Biochemist: This site on a stress protein from Mycobacteriales sets a strand beside a helix, so a binder has to satisfy polar backbone groups among both oily and charged side chains. How does a nanobody manage that?

The target is: MSFTHVVTFKWDEQGVDESAVTTTLMTLVRSLTGVDFYQCGPDADLAQGNWDYAVIGVFATRDDFIAYRDHPEHRRILADLIVPYLADKTVVQIAT

The starting nanobody is: EVQLVESGGGLVQPGRSLTLSCAASGFTLSGFRNGWYRQAPGKQRELVAAIEGGSTEYADSVKGRFTISRDNAKNSIYLQMNSLRPEDTALYYCARESSTPSRFRLVWGQGTQVTVSS

Predicted complex (target, then binder):
Amino acid sequence: MSFTHVVTFKWDEQGVDESAVTTTLMTLVRSLTGVDFYQCGPDADLAQGNWDYAVIGVFATRDDFIAYRDHPEHRRILADLIVPYLADKTVVQIAT
Amino acid sequence: EVQLVESGGGLVQPGRSLTLSCAASGFTLSGFRNGWYRQAPGKQRELVAAIEGGSTEYADSVKGRFTISRDNAKNSIYLQMNSLRPEDTALYYCARESSTPSRFRLVWGQGTQVTVSS
């Protein structure tokens, strides 16, 4: 029944504000009731070639993930704080 | 092992009262934000009440009718539900929330059913 969402970002050279990304994502997540676990943040810089930022979220149901994905604040965070600075991303979701 | 065990649910008539209990083991409740959530069939899970330190928080739909409390000696939280209405019918969960600026986790109990019906 749980639904796990994993994303990594690679930034371009345009000066992403990682603190704002983290703060706004965490504020959104705390306002939702369908999130069982969520963690996001910059790479720990332990290996060359790592991507720059990761998000992992565990949602109680698939519909809870969709509510998060389609939430107006989530779309705003992407449009304003993430997408303009994004070189690439990877995404996978696991249902169990 | 971290566990939360709810009790006190049942079938009651509108206007009556119930007290839900949640006993915690494997951790000390007072160090966390703890709360009661509920989920009715076909609806999203919603926060009912939360307690963290000396502060409490309530959903608008239950303010004035429900009271959350904590007993540190028993490592338990309670939800006093007064003036119950049919729309309060739901599965009620106790939860522990832990949070840092970049990480959020909820741990849930199995839930206790509250049914408000004539």

Structural biologist: Every structure and outcome here is computed, by comparing predicted interfaces, and none is measured. Numbering runs sequentially along each chain, with no antibody scheme.

The nanobody's CDR3 loop follows the strand, with Ser102, Phe104 and Leu106 pairing backbone to backbone with target Cys40, Tyr38 and Asp36. Framework residues Tyr37, Arg45 and Trp108 add contacts around target Thr33 and Asp36. This is our reference until a step improves on it.

Biochemist: In which direction does the binder edit S99R push binding?

Structural biologist: Downward, in the prediction. Ser99 hydrogen-bonds to target Arg30, and arginine would put like charges together. The variant cannot be placed reliably, though, so repulsion is only a possibility.

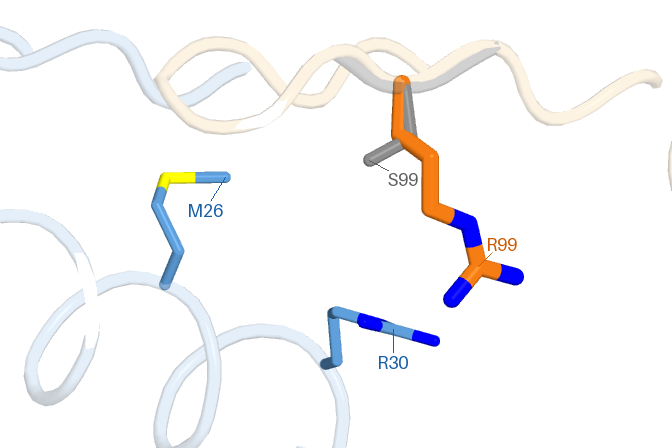
S99R beside target Met26 and Arg30, with the old side chain gray, the new one orange and target residues blue. Throughout, dashed lines are the polar contacts of just the one model drawn; the description keeps to bonds found in a majority of the models.

Biochemist: What would you expect S99R, S102F and R105S together to do?

Structural biologist: Probably weaken binding. They replace the serine bonded to target Arg30, enlarge the residue paired with target Cys40 and remove the arginine lying against target Phe37. The new pose is uncertain, and no single edit can be blamed.

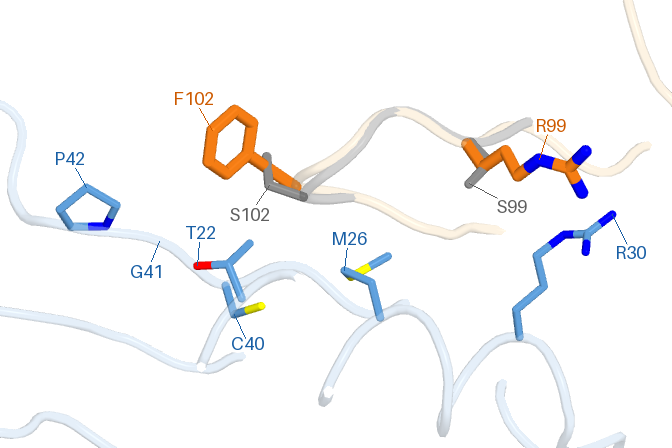
S102F and S99R near target Thr22, Arg30 and Cys40.

Biochemist: How would you describe the impact of R103M, F104W and R105I?

Structural biologist: Negative, the prediction says. Both original arginines rest on target Phe37, while binder Phe104 nestles against target Val29, Arg30 and Val35. Tryptophan may be too bulky there, but there is no dependable structure to confirm it.

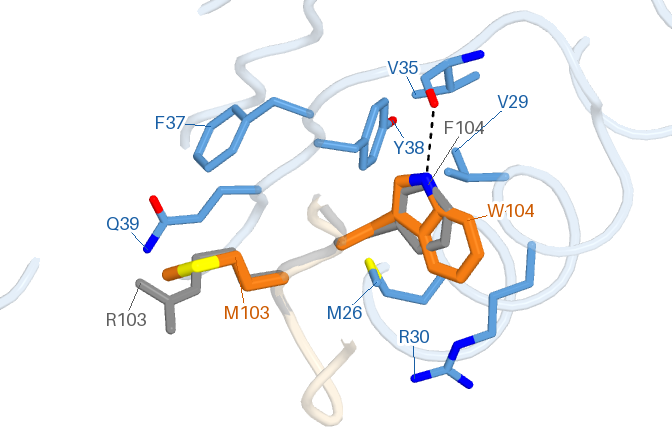
F104W and R103M with target Val29, Val35, Phe37 and Gln39.

Biochemist: What do E97W, S99D and S102V do to the bound state?

Structural biologist: It is predicted to be greatly destabilised. Binder Glu97 only grazes target Arg30, and Ser99 hydrogen-bonds to it. Aspartate could in principle pair with that arginine, but no convincing complex emerges, so the cause stays open.

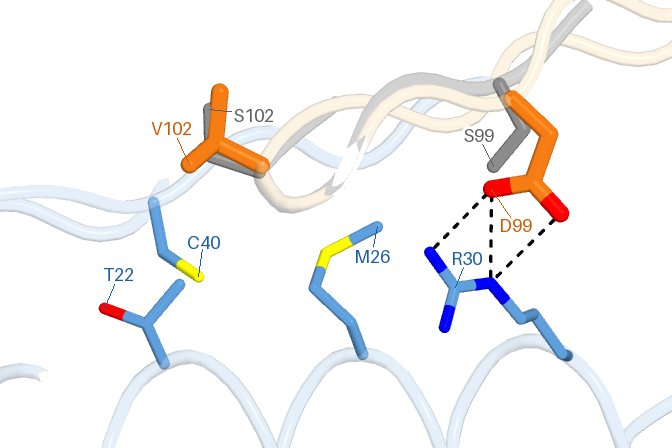
S102V and S99D near target Thr22, Arg30 and Cys40.

Biochemist: Are S99A, P101D and R103L expected to increase affinity?

Structural biologist: No, a decrease is expected. Alanine lacks the hydroxyl that bonds to target Arg30, which may matter. Binder Pro101 only brushes the helix, and Arg103 lies over target Phe37 and Gln39. Where their replacements settle is unclear.

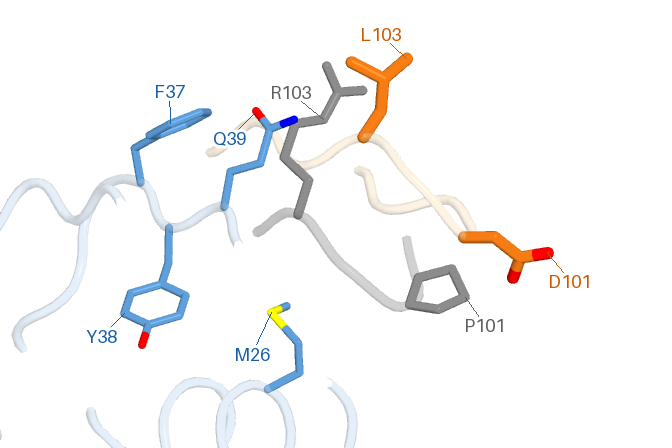
R103L and P101D, laid onto the reference pose, near target Met26, Phe37 and Gln39.

Biochemist: Which way do S99M, S102D and F104P move binding?

Structural biologist: Sharply downward, as modelled, with no trustworthy pose. Proline has neither the ring that binder Phe104 sets against the helix nor a backbone NH for pairing with target Tyr38. That is a plausible cause, though the other edits may contribute.

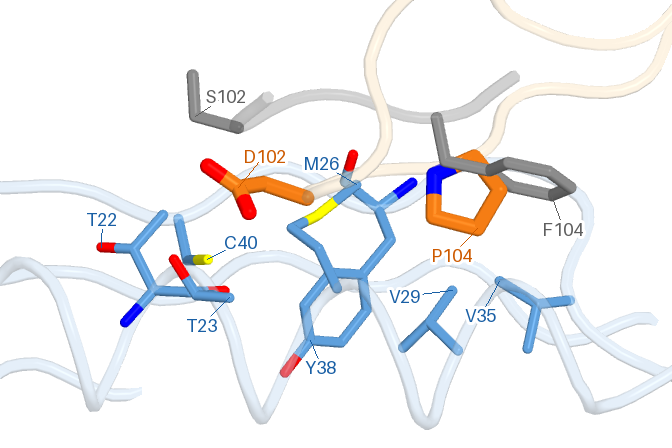
F104P and S102D, laid onto the reference pose, near target Val29, Tyr38 and Cys40.

Biochemist: What should I expect from P101E, S102F and R103L?

Structural biologist: Stronger predicted binding, so this becomes the reference. Binder Phe102 keeps the backbone bond to target Cys40 and adds packing against target Thr22. Leu103 covers target Phe37 and Gln39 as arginine did, and Glu101 stays as peripheral as proline was. The added nonpolar contact may help, but S102F and R103L each appear in a losing combination too, so context matters.

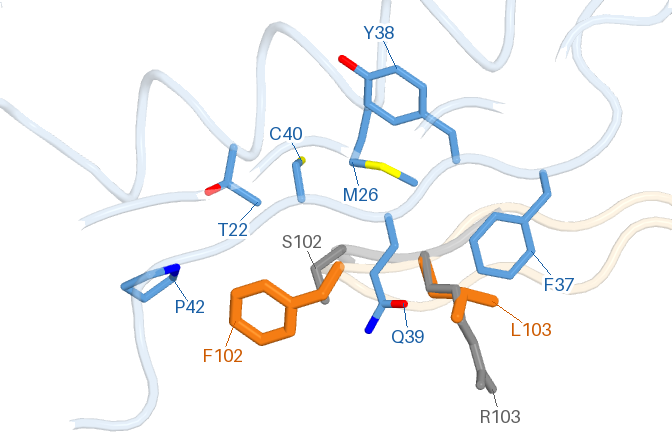
S102F and R103L with target Thr22, Phe37, Gln39 and Cys40.

Biochemist: How would you rate the impact of F102N, F104I and R105G?

Structural biologist: Strongly negative in the prediction. The binder gives up both aromatic rings facing the helix, plus the side chain on target Phe37. Lost packing and a floppier loop are reasonable guesses, since the variant's placement is unresolved.

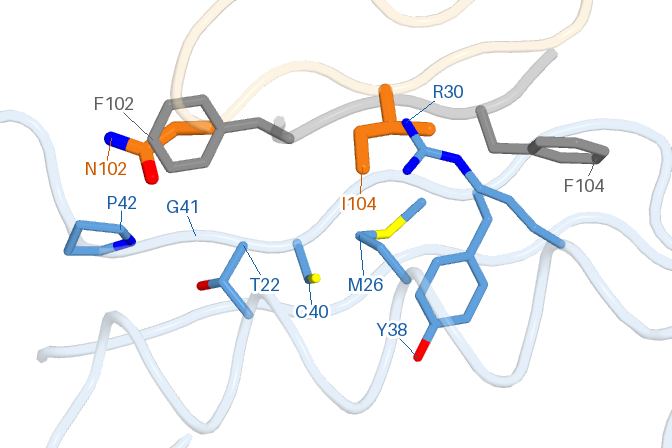
F104I and F102N near target Thr22, Arg30, Tyr38 and Cys40.

Biochemist: How does the bound state respond to S99D, R105S and L106H?

Structural biologist: It is computed to be much less stable. In the reference, these positions meet target Arg30, Phe37 and Asp36, respectively. Histidine could keep leucine's backbone pairing, and without a reliable new pose the contacts cannot explain the loss.

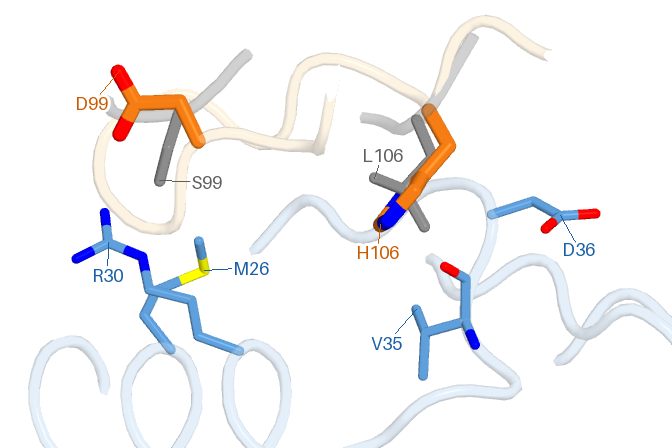
S99D and L106H, laid onto the reference pose, near target Arg30, Val35 and Asp36.

Biochemist: Should S98R, S99R and L106R raise affinity?

Structural biologist: Yes, an increase is expected, and all three join the reference. Binder Arg106 keeps the pairing with target Asp36 and trades leucine's packing there for hydrogen bonds to the backbone of target Leu32, Thr33 and Val35. Arginine suits exposed carbonyls, which may explain the gain.

Binder Arg98 makes no lasting contact, while Arg99, unfavourable alone earlier, leans on target Arg30 despite their like charges. Elsewhere, binder Phe102 reaches target Gly41, binder Arg45 loses its salt bridge to target Asp36 and a hydrogen bond to Thr33, and binder Gln44 lets go of target Asp64.

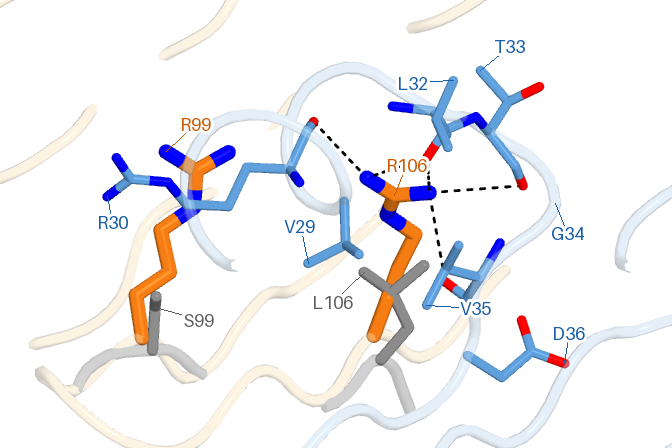
L106R and S99R with target Arg30, Leu32, Thr33, Val35 and Asp36.

Biochemist: What would R99D, F102S and L103T do to binding strength?

Structural biologist: Weaken it, by prediction. Binder Asp99 gains a salt bridge to target Arg30 and Thr103 a hydrogen bond to target Gln39, but Ser102 loses the packing on target Thr22 and Gly41. The polar gains, which compete with water, apparently fail to repay the lost ring.

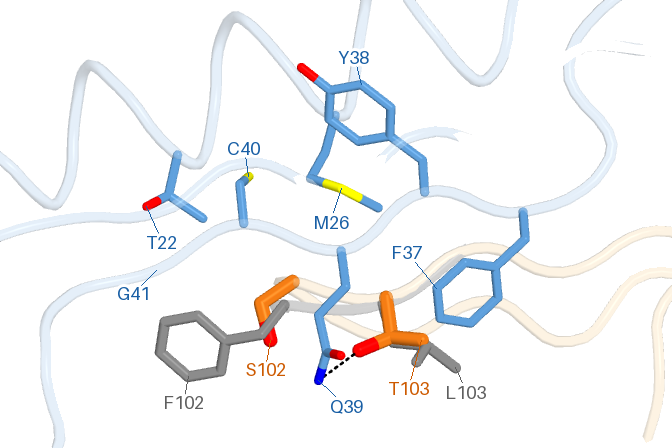
F102S and L103T with target Thr22, Phe37, Gln39 and Gly41.

Biochemist: And the impact of R105S alone?

Structural biologist: Positive, as modelled, and it enters the reference. Arginine rests on target Phe37, whereas serine merely skims it and Asp36, so the contacts don't explain the gain. Notice that this edit also appears in losing combinations, which can conceal a useful change.

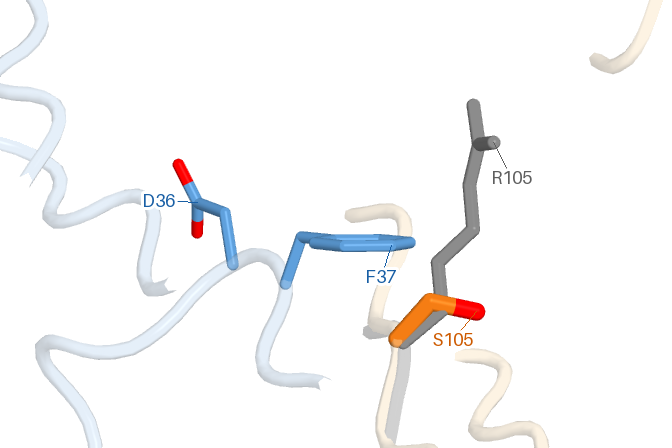
R105S beside target Asp36 and Phe37.

Biochemist: How would you characterise the effect of T100P on the bound state?

Structural biologist: It is heavily destabilised in the prediction. Binder Thr100 hydrogen-bonds to target Arg30 through its backbone. Proline restricts backbone angles and lacks the amide hydrogen, so it may distort this part of the loop, though no firm pose shows how.

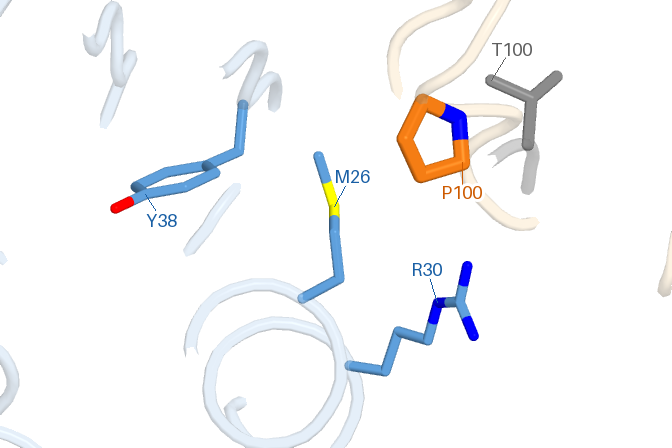
T100P, laid onto the reference pose, near target Met26, Arg30 and Tyr38.

Biochemist: Is higher affinity expected from R99L, F102S and L103M?

Structural biologist: No, lower affinity is expected. Binder Leu99 touches target Arg30 without the like charge, and Met103 retains leucine's partners. Ser102 keeps the backbone bond but gives up target Thr22, Gly41 and Pro42, again suggesting that the ring matters.

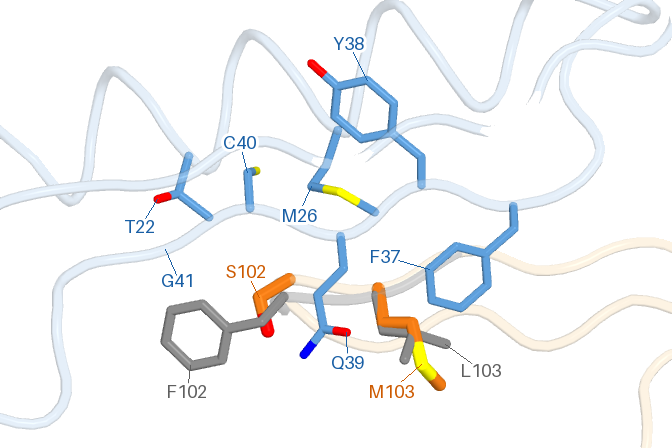
F102S and L103M with target Thr22, Phe37, Gln39 and Gly41.

Biochemist: Where do R99D, L103F and R106Q push binding?

Structural biologist: Far downward, by computation. Glutamine is shorter than arginine and may miss the backbone of target Leu32 and Thr33, while phenylalanine may crowd target Phe37. Both are inferences, as the variant has no well-defined placement.

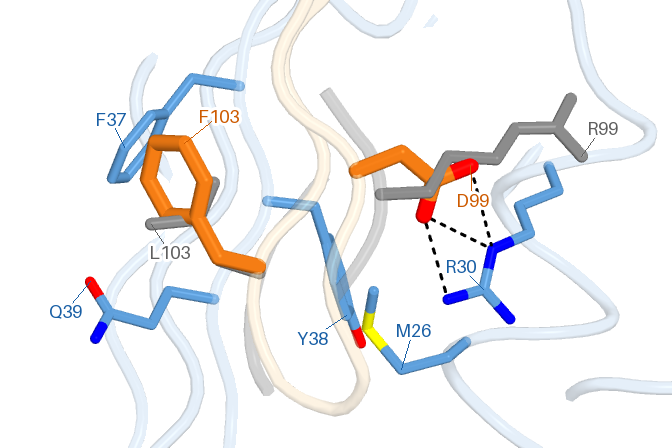
L103F and R99D near target Arg30, Phe37 and Gln39.

Biochemist: What do you expect of R99M, T100R and L103I?

Structural biologist: I expect weaker binding. Binder Met99 lies against target Met26 and Arg30, Ile103 keeps leucine's contacts, and Trp108 gains a hydrogen bond to target Asp36. However, binder position 100 loses its backbone bond to target Arg30, and Phe104 slips off that same residue, which may outweigh the gains.

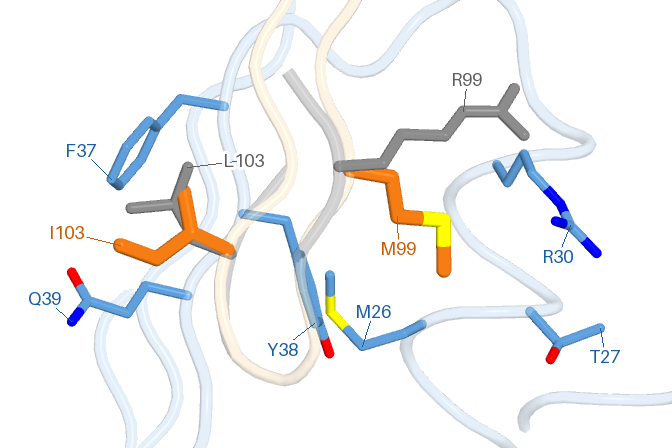
L103I and R99M with target Met26, Arg30, Phe37 and Gln39.

Biochemist: How would you describe the impact of R99Q, F104M and S105R?

Structural biologist: Very negative, as predicted, despite new hydrogen bonds from binder Gln99 and Arg106 to target Arg30 and from binder Trp108 to target Asp36. Met104 holds the strand pairing and both target valines but misses Arg30, and binder Phe102 leaves target Gly41. Arg105 returns to target Phe37, undoing a favourable edit. That reversal and the missing ring may share the blame.

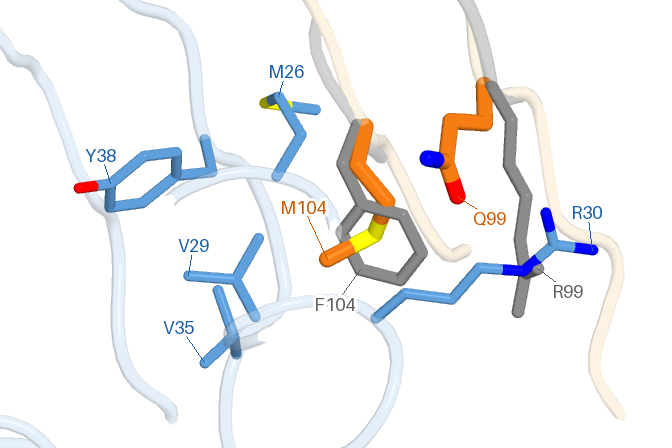
F104M and R99Q with target Val29, Arg30, Val35 and Tyr38.

Biochemist: Which design comes out best overall?

Structural biologist: The one carrying S98R, S99R, P101E, S102F, R103L, R105S and L106R. Its interface is confidently modelled, and its predicted binding is far better than the start's.

Its sequence is: EVQLVESGGGLVQPGRSLTLSCAASGFTLSGFRNGWYRQAPGKQRELVAAIEGGSTEYADSVKGRFTISRDNAKNSIYLQMNSLRPEDTALYYCARERRTEFLFSRVWGQGTQVTVSS

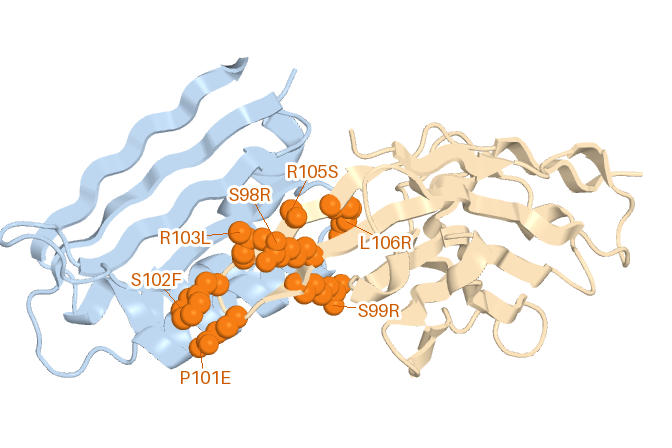
The final complex, with the target pale blue, the binder pale orange and side chains that differ from the start as orange spheres.

Biochemist: So what does this target want from a binder?

Structural biologist: The predictions favour a CDR3 whose positions 102, 104 and 106 pair with the backbone of target Cys40, Tyr38 and Asp36. They favour phenylalanine at 102 against target Thr22, Gly41 and Pro42, leucine at 103 over target Phe37 and Gln39, phenylalanine at 104 against target Val29, Arg30 and Val35, and arginine at 106 reaching the target's loop backbone. Those preferences come from combined edits, whereas serine over arginine at 105 and threonine over proline at 100 rest on single ones.

They argue against proline at binder position 100 or 104, and against giving up either phenylalanine. Charge matching alone is a poor guide, since every variant with aspartate at 99 fares worse, even when it forms a salt bridge with target Arg30.